Substitutions in an antibody Fv designed against a DUF2190 family protein

The target is a DUF2190 family protein. Its site is a largely polar surface of strands and loops.

Target sequence: MNVNFNGYDENVLTFEASTNLKAAGVPVKMTDDGKVTACTSGDVFCGICLSLGDGYATVQLKGYVTMPAKSKITVGYKKLAAGEGSAVASSTTGREYLVLNSTADSVGFIL

Starting Fv: VH: QVQLVESGPGRVKPSQTLSLTCTVSGDSVSTSRNYWNWIRQPAGKELEWIGRINYEGDTAYNPSLKSRVTISVDRSKNEFSLTLNSVTAADTAVYFCGRLDNEKNTIYWGQGTLVTVSS VL: AIQMTQSPSTLSASVGDRVTITCRASQDVDPFLAWYQQKPGKAPKLLIYDADTLESGVPTRFSGSGSGTEFTLTISSLQPDDFASYYCQQLYDHYTFGRGTKVEIK

Here is the predicted structure of the unmutated complex.
Amino acid sequence: MNVNFNGYDENVLTFEASTNLKAAGVPVKMTDDGKVTACTSGDVFCGICLSLGDGYATVQLKGYVTMPAKSKITVGYKKLAAGEGSAVASSTTGREYLVLNSTADSVGFIL
Amino acid sequence: QVQLVESGPGRVKPSQTLSLTCTVSGDSVSTSRNYWNWIRQPAGKELEWIGRINYEGDTAYNPSLKSRVTISVDRSKNEFSLTLNSVTAADTAVYFCGRLDNEKNTIYWGQGTLVTVSS
Amino acid sequence: AIQMTQSPSTLSASVGDRVTITCRASQDVDPFLAWYQQKPGKAPKLLIYDADTLESGVPTRFSGSGSGTEFTLTISSLQPDDFASYYCQQLYDHYTFGRGTKVEIK
Repeated sequence: MNVNFNGYDENVLTFEASTNLKAAGVPVKMTDDGKVTACTSGDVFCGICLSLGDGYATVQLKGYVTMPAKSKITVGYKKLAAGEGSAVASSTTGREYLVLNSTADSVGFIL
Repeated sequence: QVQLVESGPGRVKPSQTLSLTCTVSGDSVSTSRNYWNWIRQPAGKELEWIGRINYEGDTAYNPSLKSRVTISVDRSKNEFSLTLNSVTAADTAVYFCGRLDNEKNTIYWGQGTLVTVSS
Repeated sequence: AIQMTQSPSTLSASVGDRVTITCRASQDVDPFLAWYQQKPGKAPKLLIYDADTLESGVPTRFSGSGSGTEFTLTISSLQPDDFASYYCQQLYDHYTFGRGTKVEIK
């Protein structure tokens, strides 16, 4: 890949974390006012948890992110949702995101 | 193994409401992975997707049917249902319920039930 | 709505023939494309999902290919059990179907 997308227009907020959110680096969704939880497979995520501590999560809501994927996802506007193993997957019930790059094991897209 | 069984009256009079129920076994309707669908096939005609619902009540409908169709879910009975208002002979079809697996992005079908609209 | 153009509408073939059925979508639906087999009086049976992934228990003579707007179902060596109608379905939005292809044994 001949370009680097890191740092593009990132927006990060801090939320209360549900006890079900056990680790950073996973897709999250809103579960209550100001509170996020880990996604399960098929969930529409609001962002990616960047850090977790003291009952709080920092969540990237906008900008470029690279996440694990189970297969290559072609570039363009594609519907994505949380997959198994805290990955991101193509999902007909997901939201549309711009996919910029993908390998068999990862996907880069704009939140 | 998930099984889907359609039930309801086999005959409905014109201008009345068609109501069908799909009973789900082998999995819960209350999972985020599955969307519950209705599809129909008139005799000798094309398959037509009617709509879908998830366990939280989030729906999507075929625009051509949207004004007449309602899909609902009953978590306590592990069922989902179809209501189609103001039916005509054109609504005569085999009606299938279907489980959309949103990781595989495909539908697994019930056996279907024939509904005939006639006076 | 996304239109699905499936061809041919009818196909006559002999046992052992390679059979190819195509679907064209009016917009990019990749990877949300499924192929089904339907025999008279039965519900459609899933063959291929996500354009090219074979469903468990489906014979390996069936395969799917394509991307973007053009997709193909191939039966590498037609068997007597394959006499049926075949349908594609896009699952990007409002889940429209192709009109079907009836495969007849010559």

The site includes Thr40 to Asp43, Lys70, Lys78, Lys79, Gly83, Glu84, Ala89 to Thr93, and Glu96. Binder residues carry the prefix H: (heavy chain) or L: (light chain), and target residues carry none. Numbering runs sequentially along each chain. Each round is compared with the parent, the best design up to that point. All structures, and all gains, losses and neutral effects, are computed estimates rather than measurements.

Round 1. L:Phe32Tyr is predicted to benefit binding relative to the starting design. The phenylalanine, in CDR-L1, lies against Lys79, Ser90, Ser91 and Thr92. Tyrosine keeps this packing and adds a hydrogen bond to the Lys79 backbone, which plausibly outweighs losses elsewhere, including the bond from H:Ser32 to Thr40. The substitution is carried forward.

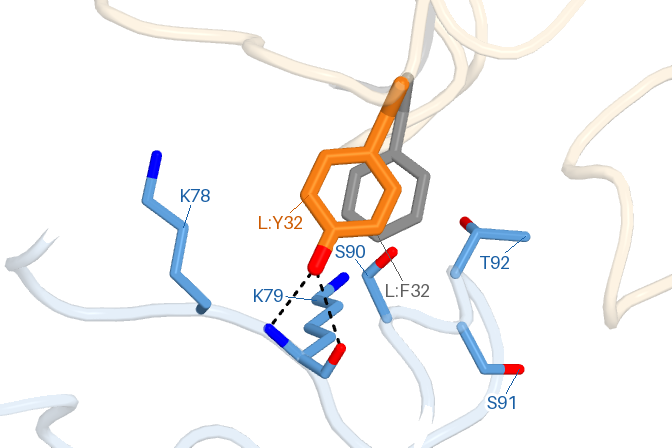
L:Phe32Tyr, with the old side chain in gray, the new one in orange, and target residues Lys78, Lys79 and Ser90 to Thr92 in blue. Only one of the repeated predictions is pictured each time, with dashes for its possible hydrogen bonds; the text counts only contacts that most of the models share.

Round 2. In the H:Glu56Asp variant, predicted recognition of the target is about equal to the parent's. Neither acid makes a lasting target contact from this CDR-H2 position, so shortening the side chain probably changes little. The parent is retained.

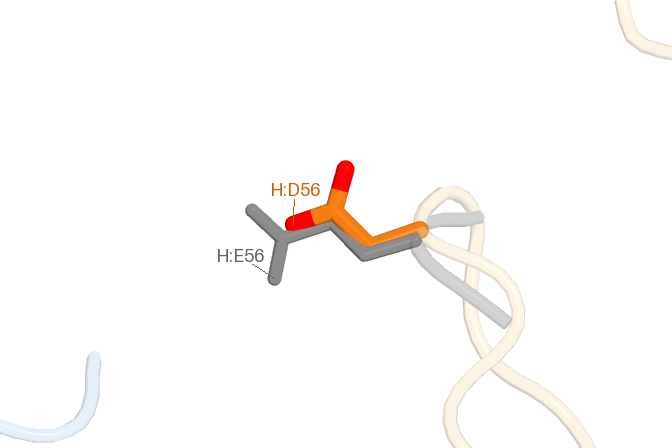
H:Glu56Asp, with no target residue near enough to be drawn.

Round 3. When L:Pro31Met + L:Tyr32Trp + L:Tyr95Leu is introduced, modelled binding declines sharply. In the parent, L:Pro31 rests on Ser90, L:Tyr32 bonds to the Lys79 backbone, and L:Tyr95 in CDR-L3 bonds to Thr92. The variant cannot be placed reliably on the target, so its contacts are unknown. Removing both hydroxyls while enlarging CDR-L1 side chains may spoil the fit. The parent stands.

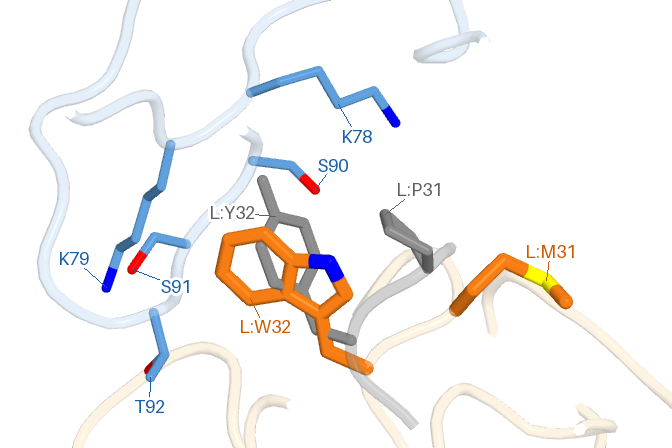
L:Tyr32Trp and L:Pro31Met with target residues Lys78, Lys79 and Ser90 to Thr92.

Round 4. For H:Asn102Ser + L:Tyr32Arg + L:Asp93Glu, computed affinity falls far below the parent's. Beforehand, H:Asn102 in CDR-H3 hydrogen-bonds to Gly42, Ser91 and Thr93, while L:Asp93 in CDR-L3 forms a salt bridge with Lys79. No dependable complex emerges for the variant. An arginine replacing the aromatic ring beside Lys79 could cost packing and add repulsion, but its effect is not isolated. None of the substitutions is kept.

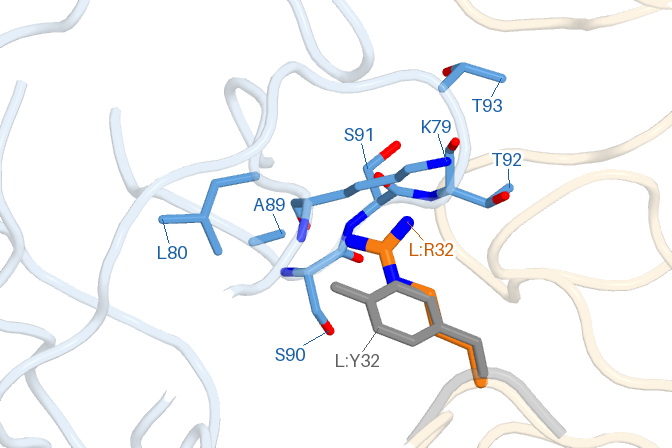
L:Tyr32Arg, with the variant laid onto the parent's pose, beside target residues Lys79, Leu80 and Ala89 to Thr93.

Round 5. H:Glu56Asp + H:Asn102Ala + L:Thr53Asn is expected to favor binding relative to the parent. Alanine gives up the asparagine's hydrogen bonds to the Gly42 backbone and Thr93, but still packs against Thr93 and bonds to Ser91 through its main chain. In CDR-H1, H:Arg33 gains packing and a backbone-to-backbone bond with Ser41, and H:Ser32 exchanges Asp43 for Thr40 as a partner. The smaller side chain may let the loops settle differently. H:Asp56 and L:Asn53 (CDR-L2) make no persistent contact, although indirect contributions cannot be excluded. The variant becomes the parent.

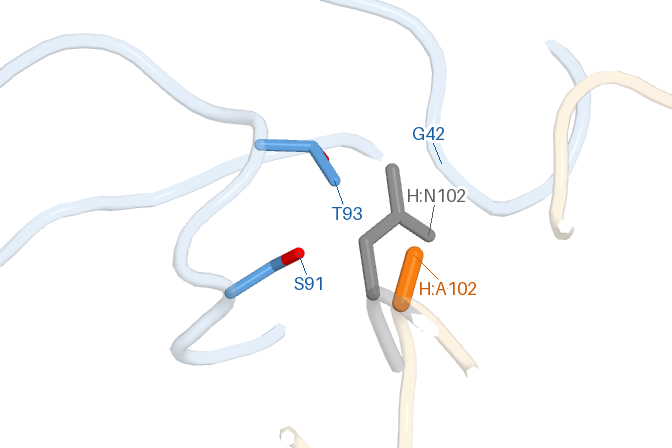
H:Asn102Ala with target residues Gly42, Ser91 and Thr93.

Round 6. In the H:Ala102Pro + L:Tyr32Ser variant, predicted recognition is much poorer than in the parent. Proline preserves the alanine's contacts and also reaches Gly42, whereas serine loses all the stable contacts of the tyrosine. Hydrogen bonds from H:Ser32 and H:Arg33 to the Thr40–Ser41 segment also disappear. Either the missing ring or a stiffer CDR-H3 could be responsible. The parent is unchanged.

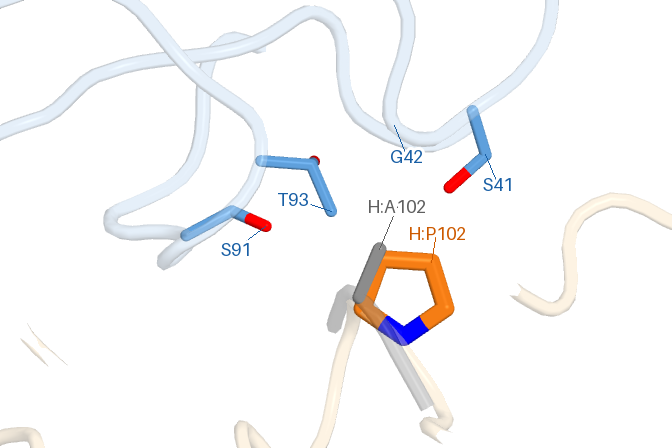
H:Ala102Pro with target residues Ser41, Gly42, Ser91 and Thr93.

Round 7. When L:Tyr32Asn + L:Tyr92Lys is introduced, predicted binding drops steeply. Both parental rings lie against Lys79, and L:Tyr92 in CDR-L3 also hydrogen-bonds to Glu96. The variant's placement is too uncertain to assign contacts. Stripping the rings from around Lys79 and adding a positive charge there is a plausible cause. The pair is discarded.

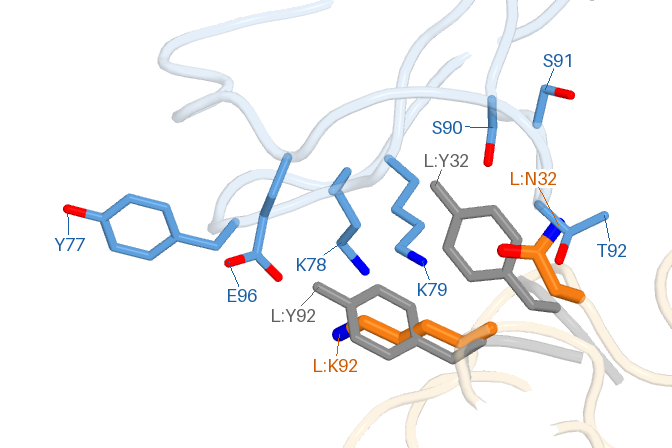
L:Tyr32Asn + L:Tyr92Lys with target residues including Lys78, Lys79, Ser90 to Thr92, and Glu96.

Round 8. For H:Lys104Tyr + H:Ile107Leu, computed affinity improves over the parent's. Neither CDR-H3 position has a stable target contact beforehand, and afterwards H:Tyr104 only grazes Lys70, so direct contacts do not explain the gain. Elsewhere, H:Tyr35 acquires a hydrogen bond to the Gly42 backbone, H:Asn105 packs against Thr92, and L:Tyr32 trades packing for a bond to Ser90, while L:Tyr92 loses its backbone bond to Thr92. A small shift across the interface may be involved. Both substitutions are carried forward.

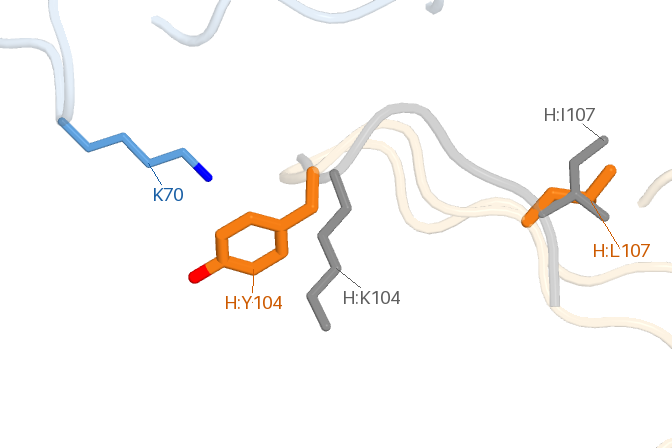
H:Lys104Tyr + H:Ile107Leu with target residue Lys70.

Round 9. H:Leu100Met + L:Asp30Phe + L:Leu91Ser is predicted to be strongly detrimental relative to the parent. Methionine in CDR-H3 packs against Thr93 instead of Thr92. L:Ser91 touches Thr92 without the leucine's backbone hydrogen bond, and L:Tyr95 also loses its bond to that threonine. L:Phe30 keeps the backbone bond to Lys78 and adds packing with Thr74. The losses suggest a loosened hold on Thr92, although no single substitution can be blamed. The parent stands.

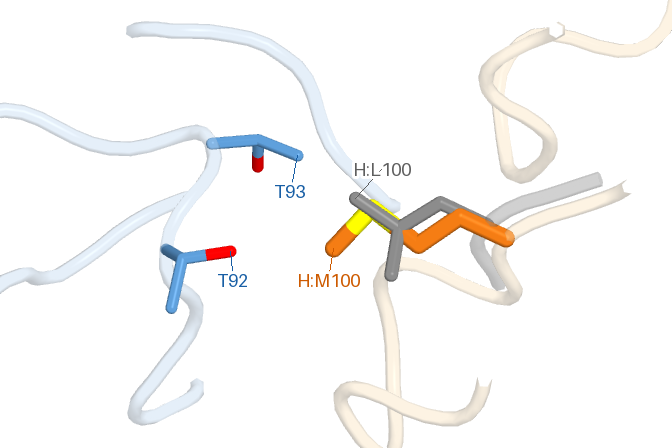
H:Leu100Met with target residues Thr92 and Thr93.

Round 10. In the H:Tyr35His + L:Tyr32Phe variant, modelled recognition is far poorer than in the parent. Histidine in CDR-H1 still meets Thr93 but no longer reaches Gly42. Phenylalanine preserves ring packing but lacks the hydrogen bonds to Ser90 and the Lys79 backbone, and the bonds from L:Leu91 and L:Tyr95 to Thr92 also vanish. Round 1 suggests that the reversion contributes, though its share is unknown. Neither substitution is kept.

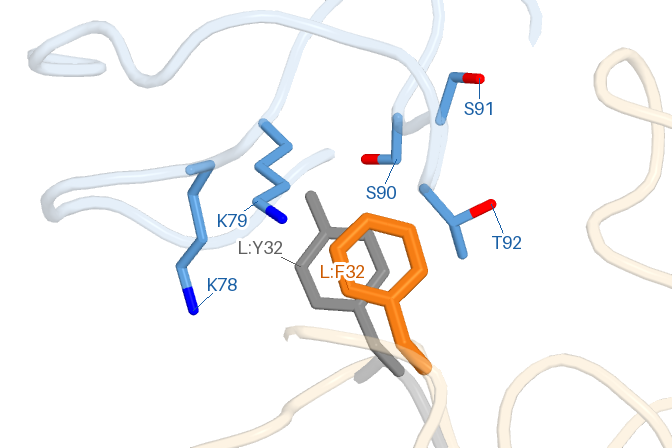
L:Tyr32Phe with target residues Lys78, Lys79 and Ser90 to Thr92.

Round 11. When H:Arg33Tyr is introduced, predicted binding declines greatly. The arginine forms a salt bridge with Glu84 and holds Ser41 through packing and a backbone bond, whereas tyrosine merely brushes Ser41. H:Glu103 also loses its salt bridge with Lys70 and its bond to the Glu84 backbone. The positive charge probably both engages Glu84 and helps H:Glu103 sit close to that acid. Arginine is retained.

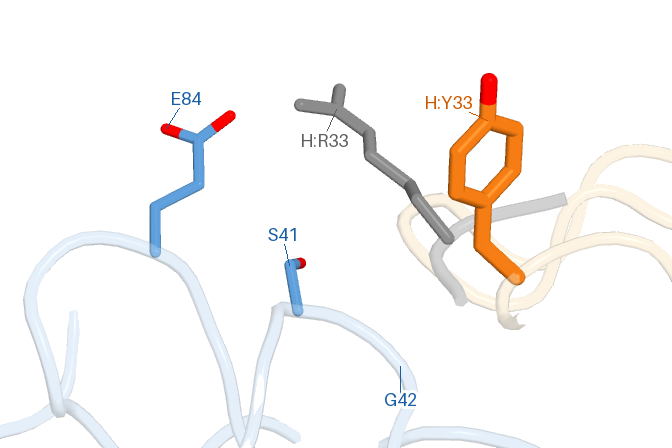
H:Arg33Tyr with target residues Ser41, Gly42 and Glu84.

Round 12. For L:Tyr92Leu, computed affinity declines relative to the parent's. Leucine maintains the backbone bond and packing with Lys79, but cannot hydrogen-bond to Glu96. Hydrophobic bulk thus appears to replace only part of what the tyrosine supplies. The parent is unchanged.

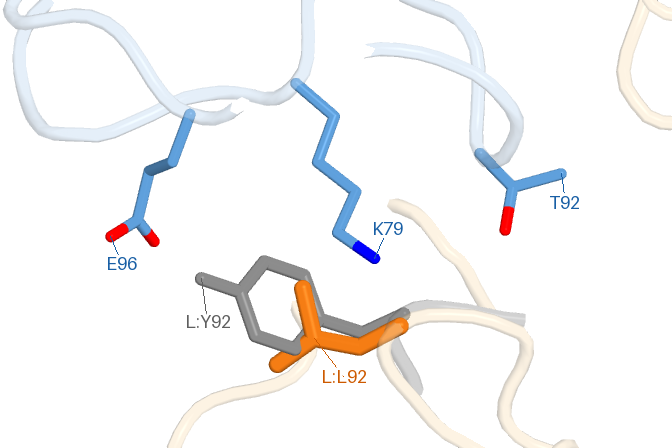
L:Tyr92Leu with target residues Lys79, Thr92 and Glu96.

Round 13. L:Asp93Gly is expected to be roughly neutral for binding relative to the parent. The aspartate, salt-bridged to Lys79 in an earlier parent, now makes only glancing contact with it, and glycine makes no lasting contact. The side chain seems dispensable in this setting. The substitution is not adopted.

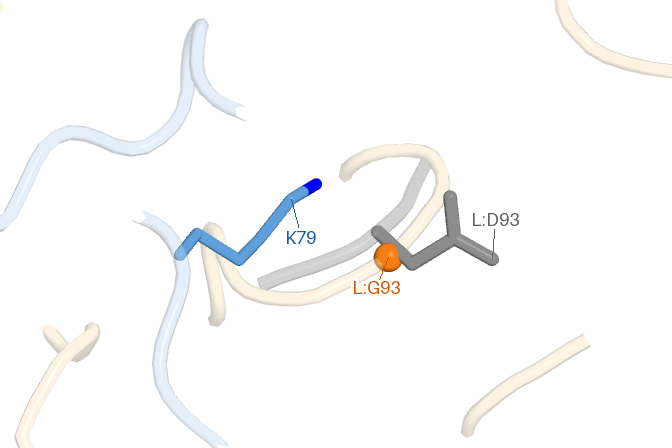
L:Asp93Gly with target residue Lys79.

Round 14. In the H:Tyr35His + H:Glu103Tyr variant, predicted recognition is much weaker than in the parent. Histidine bonds to Thr93 but loses Gly42. In CDR-H3, H:Tyr103 lies against Ser41, Gly83 and Glu84, without the glutamate's salt bridge to Lys70 or its hydrogen bonds to Ser41 and the Glu84 backbone. H:Arg33 also lets go of Ser41. Together, these losses apparently outweigh any relief of repulsion near Glu84. The pair is discarded.

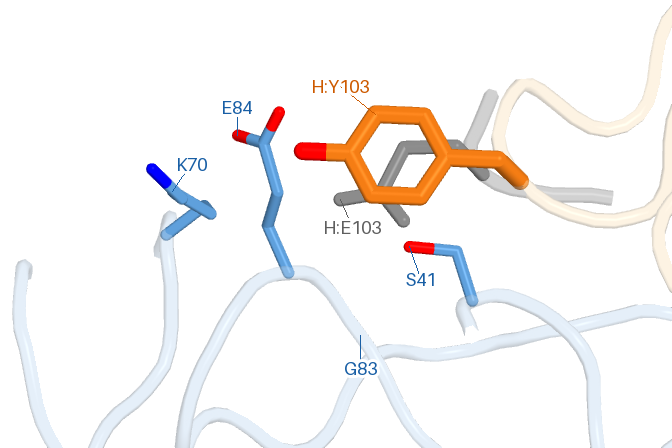
H:Glu103Tyr with target residues Ser41, Lys70, Gly83 and Glu84.

Round 15. When H:Tyr35His is introduced alone, modelled binding falls sharply. Packing with Thr93 survives, but the packing and backbone hydrogen bond at Gly42 do not, probably because histidine is too short. This substitution could by itself account for the declines in rounds 10 and 14, leaving the cost of its partners there unresolved. Tyrosine is retained.

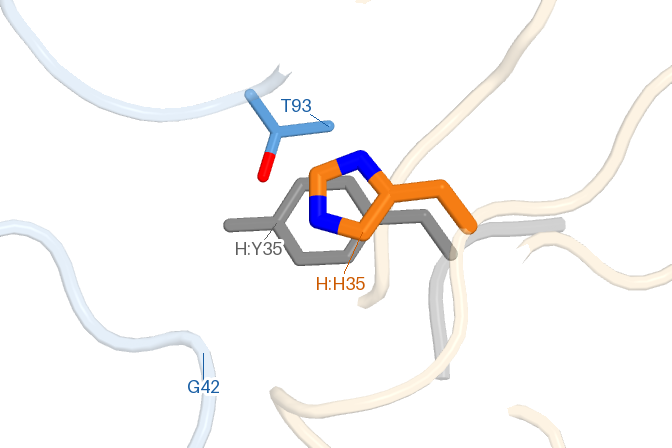
H:Tyr35His with target residues Gly42 and Thr93.

Round 16. For H:Tyr35Ile + H:Glu103Ser, computed affinity is far lower than the parent's. Isoleucine, like histidine, contacts Thr93 and misses Gly42. Serine preserves the hydrogen bond to Ser41 but loses Lys70, Gly83 and Glu84. The result fits a need to reach Gly42, although the two effects cannot be separated. The parent stands.

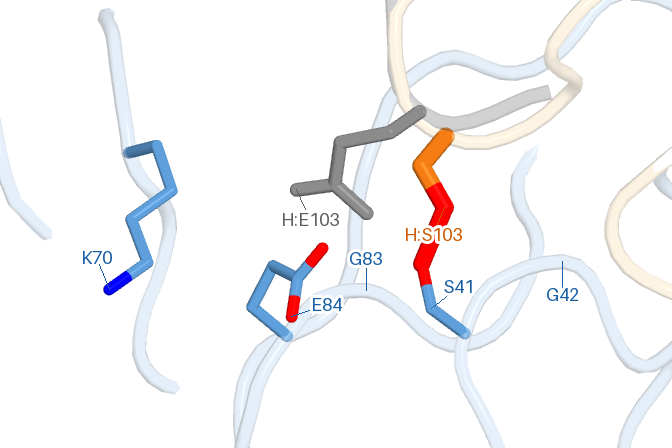
H:Glu103Ser with target residues Ser41, Gly42, Lys70, Gly83 and Glu84.

Round 17. L:Pro31Glu is predicted to be detrimental relative to the parent. Proline only skims Ser90, whereas glutamate hydrogen-bonds to it and forms a salt bridge with Lys78. However, neighboring L:Asp30 loses its backbone bond to Lys78 and approaches the like-charged Glu96, and L:Tyr32 loses packing with Ser91. Proline may maintain a CDR-L1 shape worth more than the added contacts. It is retained.

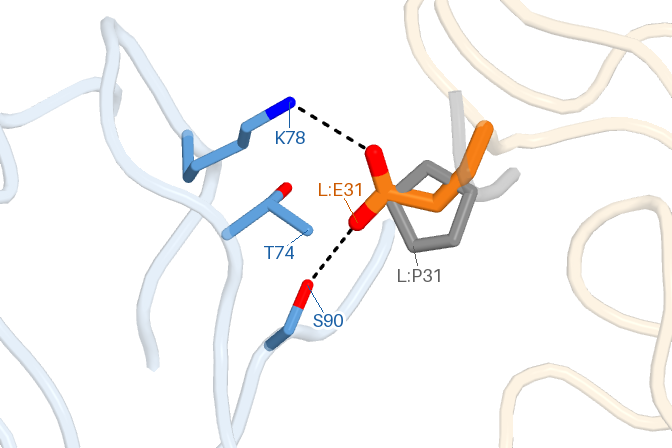
L:Pro31Glu with target residues Thr74, Lys78 and Ser90.

The best design overall is the round 8 variant, which carries H:Glu56Asp + H:Asn102Ala + H:Lys104Tyr + H:Ile107Leu + L:Phe32Tyr + L:Thr53Asn. It is predicted to bind far better than the starting Fv, and its interface is modelled with confidence.

Final Fv: VH: QVQLVESGPGRVKPSQTLSLTCTVSGDSVSTSRNYWNWIRQPAGKELEWIGRINYDGDTAYNPSLKSRVTISVDRSKNEFSLTLNSVTAADTAVYFCGRLDAEYNTLYWGQGTLVTVSS VL: AIQMTQSPSTLSASVGDRVTITCRASQDVDPYLAWYQQKPGKAPKLLIYDADNLESGVPTRFSGSGSGTEFTLTISSLQPDDFASYYCQQLYDHYTFGRGTKVEIK

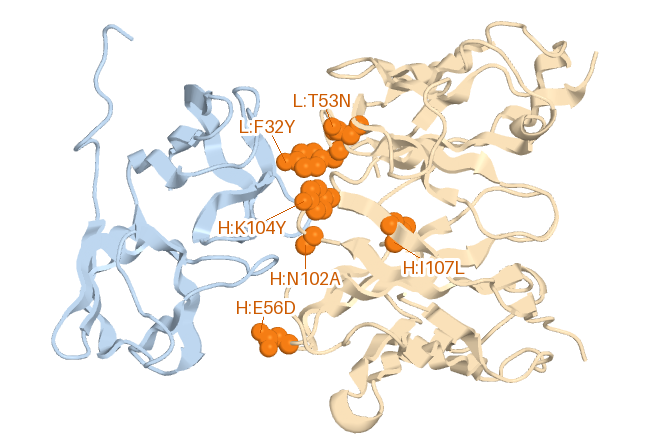
The whole final complex, with the target in pale blue, the binder in pale orange, and side chains that differ from the start as orange spheres.

Against this target, the predictions favor tyrosines that combine ring packing with a hydrogen bond. These are L:Tyr32 against Lys79 and Ser90 to Thr92, H:Tyr35 spanning Thr93 and Gly42, and L:Tyr92 spanning Lys79 and Glu96. They also favor the positive charge of H:Arg33 opposite Glu84. Single substitutions support each of these preferences.

Combined substitutions suggest, less firmly, keeping the small H:Ala102 beside Thr93, the acidic H:Glu103 near Lys70, and H:Leu100, L:Leu91 and L:Tyr95 around Thr92. H:Tyr104 and H:Leu107 are favored as a pair despite little direct contact. The predictions argue against replacing the contacting tyrosines with shorter or purely hydrophobic side chains, removing the charge that faces Glu84, or giving up L:Pro31 for a new salt bridge that unsettles neighboring contacts.